Mutational analysis of a nanobody designed against 6-phosphogluconolactonase

The target was 6-phosphogluconolactonase from Coprobacter: MEIYYAKSPEDALRRMTDKLIKIMQSKPGLVPFNLALSGGSTAQRIFALWQEEYKQQIDWNRIRFYWVDERCVSPEDDESNFKHADQQLFRPIGIPRTHIYRIFGEKDPSMEANRYSELINQQLPKKNGLPYFDAIILGIGLDGHTASIFSSCNFLLNDTRSYAVAVHPESKQLRITLTGPVILNSTPLLVPVIGENKKAIFERLLEARTITESFPAACIMYRAASTSVFTDIKER

The starting nanobody, numbered sequentially like the target, was: QLQLVESGGGLVQAGGSLRLSCTASGSTFVTGWFRQGPGKEREFVAVINNDTGSTYYVDSVKGRFTISRDNAKNTLYLQMNSLKSEDTAVYYCAARVSRTDFEIYWGKGTRVTVSS

Here is the predicted structure of the unmutated complex.
């Protein structure tokens, strides 16, 4: 796990974006680049930065956009990860609809988890018998979850399905989430950890170097072959 | 409207060599080779980025195949050495002309047959 300390949220996200561009350049330019996105406030900052400063630097039409997770709501709902990306990135940049593979949050959760798992199996290359993304932008929640893999559904860290239904432990909101095996098969992981409210969970992540105490994010980010963390939290 | 014309295919014995050529009718951004074996899907072989000169190969051809360009002639080459029967395929030249569009232009292909 490599950690990049930056002086501001924007500098942390610029470093992450520059790393993504280098990864894209290190792979065959005639083959699509399969990128999995997360949602949330950090994601929306990323979309704004990309539109403002990276519009000409990113090979947009090469990217095939997929999702780490989605809330089981209408794509018109404010809780939809897709809604915000569509409004803040896909439409302003002009990403072709055929390059965007949304999770259908409005459909039956179990059927959609199976559909999206089959889609990934058909669309993505394989290694170790599993599909993989070329890169994943992955968050860490204040409770230590990553994707929608909460401590209460820890079995998803090893679930053989590519996508599964998860239940938010407090709100009981249903989500469709990428599972541990495909995340671990999909290096590199790009992990923005932005803002003062993330300080406590970031310090817990650093302290979780041993496997004796592990929350979902720690389990994934230390086990992955390549994890890069980008933060505006000061190094001690 | 970009046109890509391959040449250099043929019959060769295992362990032998061939050089494929592809001439483009206009400017290209990224160029490369794909191949399709009997009953198989088209697969990536090699690519060169015109801007950086960076090359990339599928693992099965590393050390045996070399991709190169002559920019003055707008010509892409694939030097294929130590050929194996599994290299038998139709080889396709492919190109992108722009960073703002992921449209791939394809040649008609040239057949390579490797006999034992």
């Amino acid at each position: 796990m490599e950690i990049y300390y930056a002086k501001s949220p924007e500098d942390a996200l610029r470093r992450m974006t520059d790393k993504l561009i280098k990864i894209m350049q290190s792979k065959p330019g005639l083959v699509p680049f399969n990128l999995a996105l997360s949602g949330g406030s950090t994601a929306q900052r990323i979309f704004a930065l990309w539109q403002e400063e990276y519009k000409q630097q990113i090979d947009w039409n090469r990217i095939r956009f997929y999702w780490v997770d989605e809330r089981c709501v209408s794509p018109e709902d404010d809780e939809s990860n897709f809604k915000h990306a569509d409004q803040q990135l896909f439409r302003p940049i002009g990403i072709p609809r055929t390059h965007i593979y949304r999770i259908f949050g409005e459909k039956d959760p179990s059927m959609e988890a199976n559909r999206y798992s089959e889609l990934i199996n058909q669309q993505l290359p394989k290694k170790n018998g599993l599909p993989y993304f070329d890169a994943i932008i992955l968050g860490i929640g204040l409770d230590g979850h990553t994707a929608s893999i909460f401590s209460s559904c820890n079995f998803l860290l090893n679930d053989t399905r590519s996508y599964a239904v998860a239940v938010h432990p407090e709100s009981k909101q249903l989500r469709i989430t990428l599972t541990g095996p495909v995340i671990l098969n999909s290096t590199p992981l790009l992990v923005p950890v932005i803002g003062e409210n993330k300080k406590a969970i970031f310090e817990r992540l650093l302290e979780a170097r041993t496997i004796t105490e592990s929350f979902p994010a720690a389990c994934i980010m230390y086990r992955a072959a390549s994890t890069s963390v980008f933060t505006d939290i000061k190094e001690r | 409207q970009l046109q890509l014309v391959e040449s250099g295919g043929g019959l060769v014995q295992a362990g032998g060599s061939l050089r494929l050529s592809c001439t483009a009718s206009g400017s290209t951004f990224v160029t490369g080779w794909f191949r399709q074996g009997p009953g198989k899907e088209r697969e990536f072989v090699a690519v060169i980025n015109n801007d950086t000169g960076s090359t990339y190969y599928v693992d099965s051809v590393k050390g045996r195949f070399t991709i190169s360009r002559d920019n003055a002639k707008n010509t892409l080459y694939l030097q294929m050495n130590s050929l194996k029967s599994e290299d038998t395929a139709v080889y396709y030249c492919a190109a992108r002309v722009s960073r703002t569009d992921f449209e791939i232009y394809w040649g008609k292909g040239t057949r390579v047959t490797v006999s034992s």

Every structure and every judgement of binding reported here came from computation rather than experiment.

The first candidate carried N49T and D51N, and its affinity was predicted to rise sharply. Neither original residue, both in the binder's CDR2 loop, had made a stable contact. Afterwards T49 only grazed target P28, and N51 remained free. The binder shifted, however, bringing its E41, F44 and Y56 against target T98, P32 and V31, respectively. Binder V30 left target G29, binder F44 left target P28, and binder T100 lost a backbone hydrogen bond to target N61. The gain probably reflected this new fit, although neither mutation could be credited alone. The candidate became the current lead.

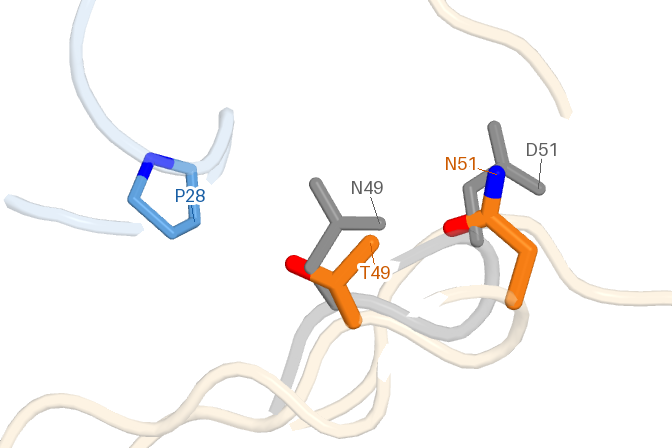
Binder mutations N49T and D51N near target P28, with old side chains in gray, new ones in orange and target residues in blue. Dashes in these pictures mark polar contacts in a single prediction; the text follows the consensus of the predictions, so the two can differ.

Per the model, binding after G32D moved steeply downward relative to the current lead. Binder G32 had lain just within reach of L30, a hydrophobic residue in a target loop, and the variant could not be placed reliably on the target. A charged side chain probably suited neither the space nor the nonpolar surroundings.

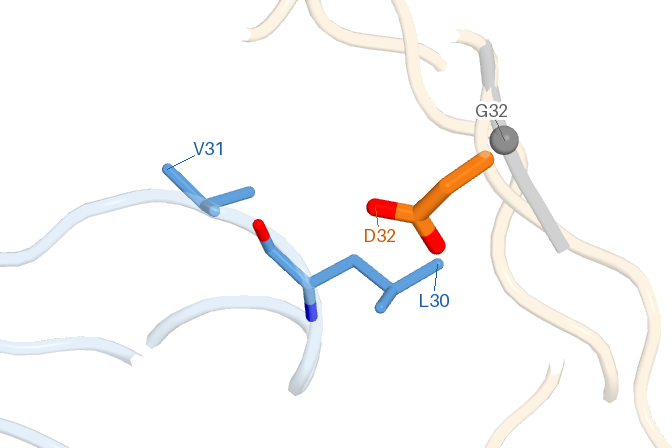
Binder mutation G32D with target L30 and V31.

Within the binder, R99Y and I104V together greatly decreased predicted affinity. Of these two CDR3 residues, R99 had lacked a lasting contact in the current lead, whereas I104 had rested against target L30. No dependable pose emerged, so the contacts could not show which mutation was responsible.

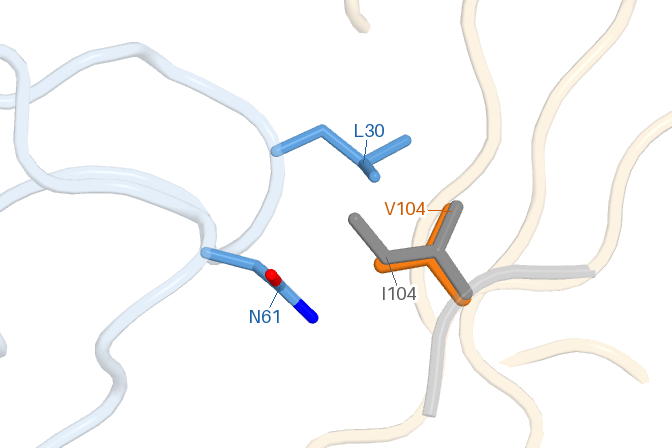
Binder mutation I104V with target L30.

With R96H and F102V, interaction with the target was predicted to be strongly disfavoured. Binder R96 had formed a salt bridge with target D59 and a hydrogen bond to the backbone of target G29. Histidine still touched target G29 and L30, but lost the backbone bond and a contact with target R62, and offered D59 only a hydrogen bond. Binder F102 had covered target Q57, I58 and D59, of which valine reached only the last. Either smaller side chain could have contributed to the loss.

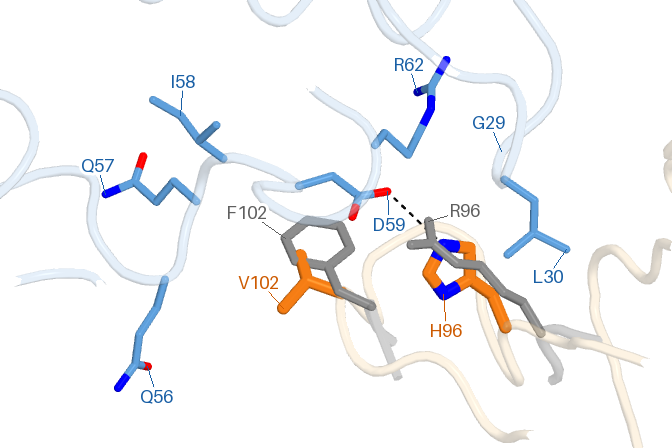
Binder mutations R96H and F102V with target G29, L30, Q56 to D59 and R62.

The candidate combining T31V and F102S was computed to be highly detrimental. Binder position 31 brushed target L30 both before and after. Serine at 102 made a backbone hydrogen bond to target N61 but gave up the ring's packing against target Q57 to D59. That loss seemed the likelier cause, and new contacts from binder Y56 to target K27 and P28 did not compensate.

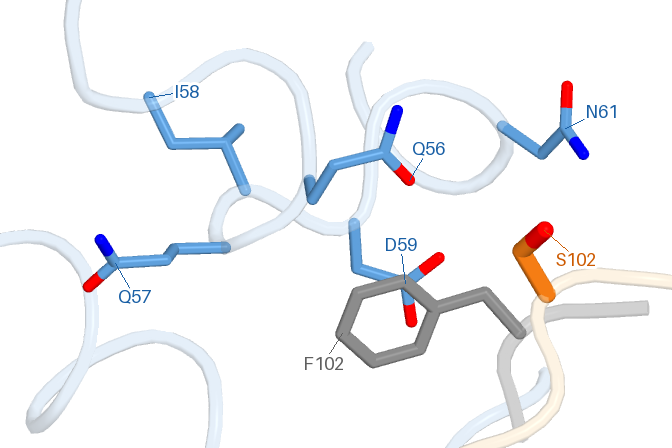
Binder mutation F102S with target Q56 to D59 and N61.

When the binder carried T31S and I104V, its affinity was expected to fall substantially. Serine kept the marginal contact of threonine with target L30, while valine, one carbon smaller than isoleucine, now scarcely reached that leucine. Looser packing was a possible explanation, but the two mutations were not separated.

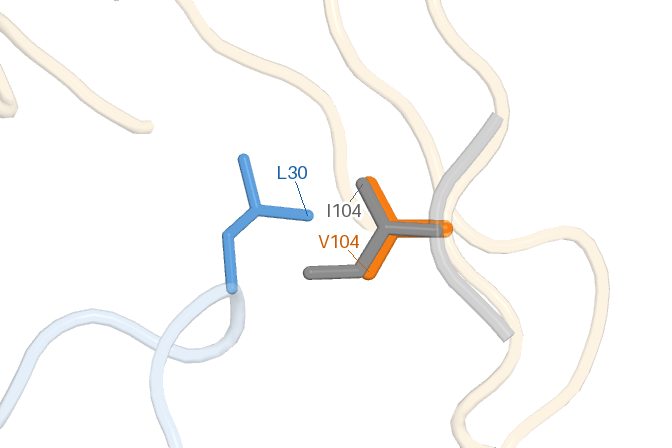
Binder mutation I104V beside target L30.

After F29Y, modelled binding moved upward. Neither phenylalanine nor tyrosine at this CDR1 position engaged the target consistently, so the contacts did not explain the benefit of the added hydroxyl group. The mutation joined N49T and D51N in the current lead.

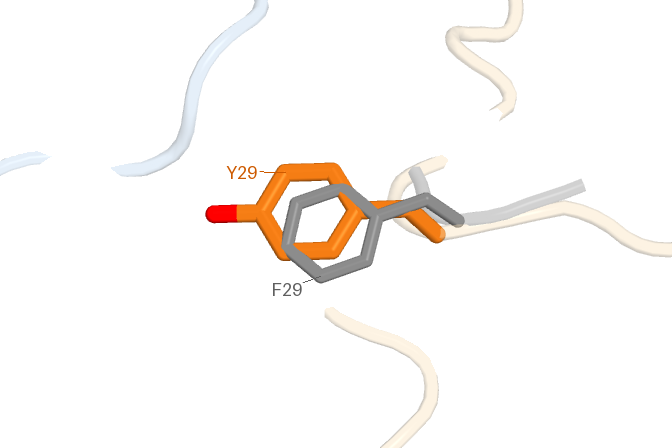
Binder mutation F29Y, with no target residue near enough to be drawn.

Introducing Y56I and I104Y decreased predicted affinity markedly. Binder Y56 had lain against target V31, whereas isoleucine met target K27 and P28. Y104 still contacted target L30, but the binder moved. Its F34, F44 and R96 gained contacts with target L30, P28 and R62, respectively, while its E41, F44 and D59 lost their packing against target T98, P32 and P125. The new arrangement was apparently poorer, and either mutation might have caused it.

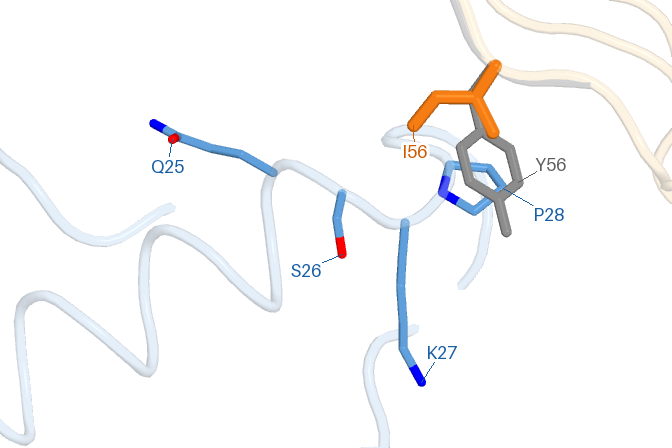
Binder mutation Y56I with target Q25 to P28.

Under the A94W and I104L variant, the modelled interaction was heavily disfavoured. Binder A94, at the base of CDR3, and I104 had both pressed against target L30, and no reliable complex was obtained once they were replaced. Tryptophan plausibly filled space that the target leucine needed, though the altered branching at 104 may also have mattered.

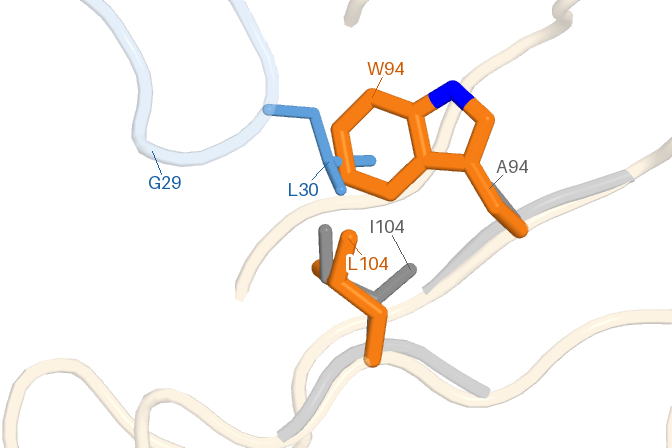
Binder mutations A94W and I104L with target G29 and L30.

For A94F with I104V, the computed verdict was strongly detrimental. The same two neighbours of target L30 were changed, and again the binder's placement was uncertain. This was consistent with too little room for an aromatic ring at 94, although that position was not tested alone.

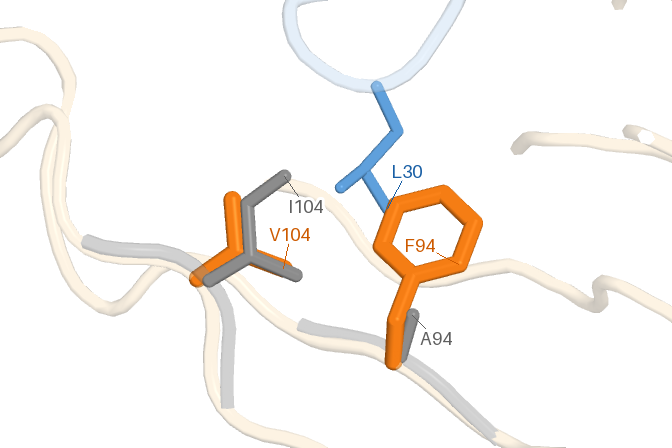
Binder mutations A94F and I104V with target L30.

With E103K and I104V in the binder, affinity was predicted to rise. Valine here preserved the packing against target L30, and position 103 made no persistent contact with either charge. Because I104V had also appeared in much poorer candidates, its partner mutation or the surrounding sequence probably mattered. Lysine might have suited the longer-range electrostatics, but the contacts offered no explanation. Both mutations entered the current lead.

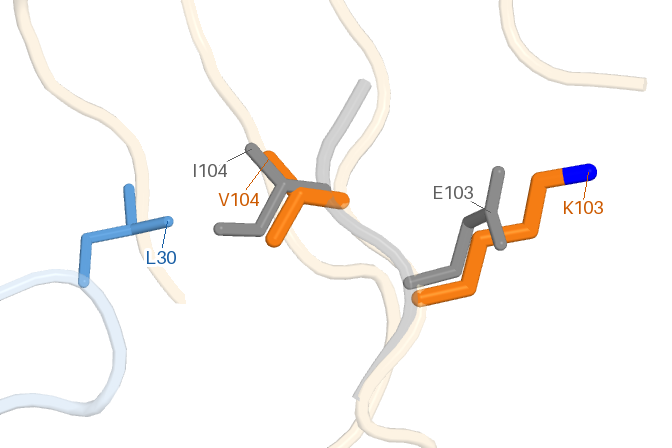
Binder mutations E103K and I104V with target L30.

According to the model, F102I moved binding far below that of the current lead. The phenylalanine had spanned target Q57, I58 and D59, and the isoleucine variant yielded no trustworthy pose. This single mutation suggested that hydrophobicity alone was insufficient, and that this stretch of the target preferred a broad, flat ring.

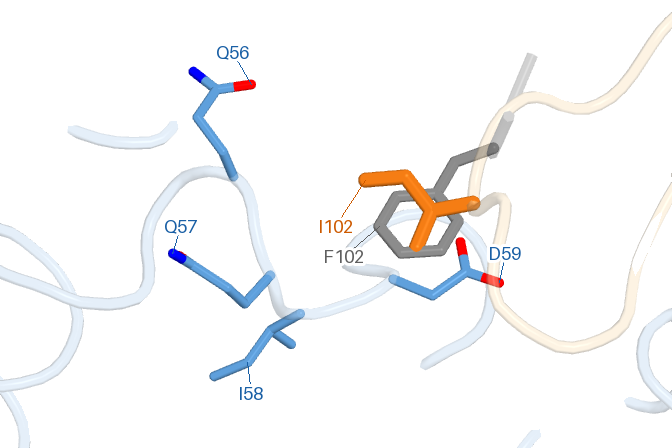
Binder mutation F102I with target Q56 to D59.

Together, A94P and V104F severely decreased the binder's expected affinity. Both replaced residues had bordered target L30, and the variant had no well-defined position on the target. Proline may have distorted the strand entering CDR3, or phenylalanine may have crowded the leucine.

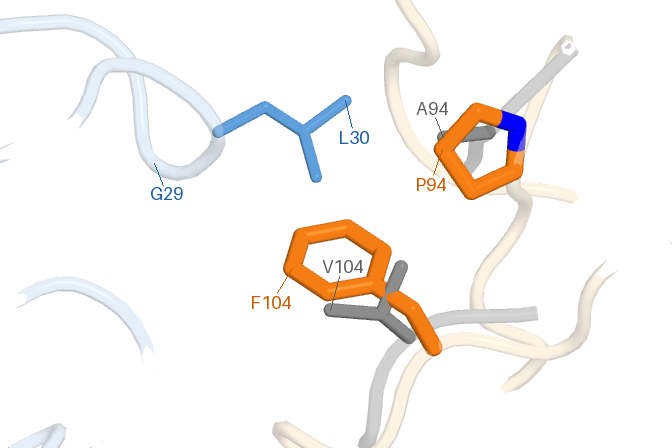
Binder mutations A94P and V104F with target G29 and L30.

Under Y56R, interaction with the target was predicted to be disfavoured. Arginine kept the tyrosine's contact with target V31 but brought a positive charge close to target K27, and binder T49 lost its contact with target P28. Repulsion between the like charges was a reasonable explanation, and the mutation was not retained.

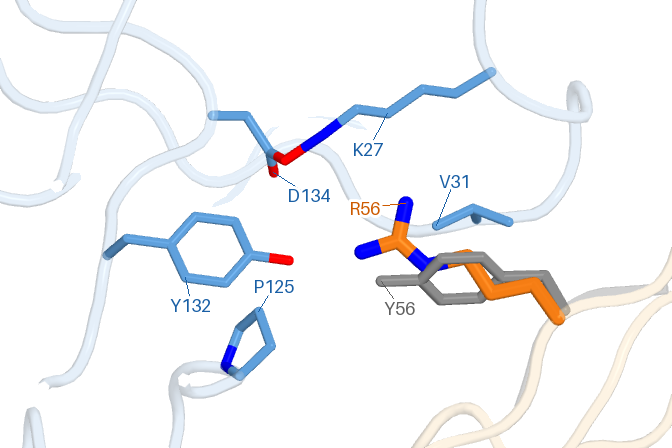
Binder mutation Y56R with target K27, V31, P125, Y132 and D134.

The best design overall carried F29Y, N49T, D51N, E103K and I104V. Its interface was modelled with confidence, and it was predicted to bind far better than the starting nanobody.

Its sequence was: QLQLVESGGGLVQAGGSLRLSCTASGSTYVTGWFRQGPGKEREFVAVITNNTGSTYYVDSVKGRFTISRDNAKNTLYLQMNSLKSEDTAVYYCAARVSRTDFKVYWGKGTRVTVSS

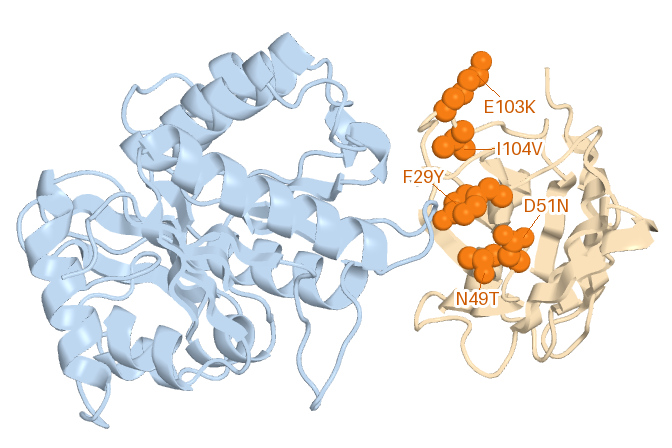
The whole final complex, with the target in pale blue, the binder in pale orange and side chains that differ from the start as orange spheres.

Taken together, the predictions favoured a binder that surrounded target L30 with nonpolar side chains, supplied by V30, F34, V47, A94 and V104, while leaving it room. Glycine at binder position 32 and alanine at 94 appeared to preserve that room, and either isoleucine or valine served at 104, depending on context. The predictions also favoured arginine at binder position 96, linking the backbone of target G29 to target D59, and phenylalanine at 102, lying across target Q57 to D59. Around this centre, the binder's aromatic F44 and Y56 covered target V31, with F44 also reaching target P32, and its V47 and T49 met target P28. Further out, binder E41 touched T98 in a target helix, and binder D59 contacted target P125 and the backbone of target K126.

Single mutations argued against aspartate at binder position 32, isoleucine in place of the ring at 102, and a positive charge at 56 beside target K27. Paired mutations argued, less directly, against aromatic residues or proline at 94, aromatic residues at 104 and histidine at 96. The predicted gains came from candidates that kept the chemistry of the central contacts and mostly changed residues at or beyond the edge of the interface.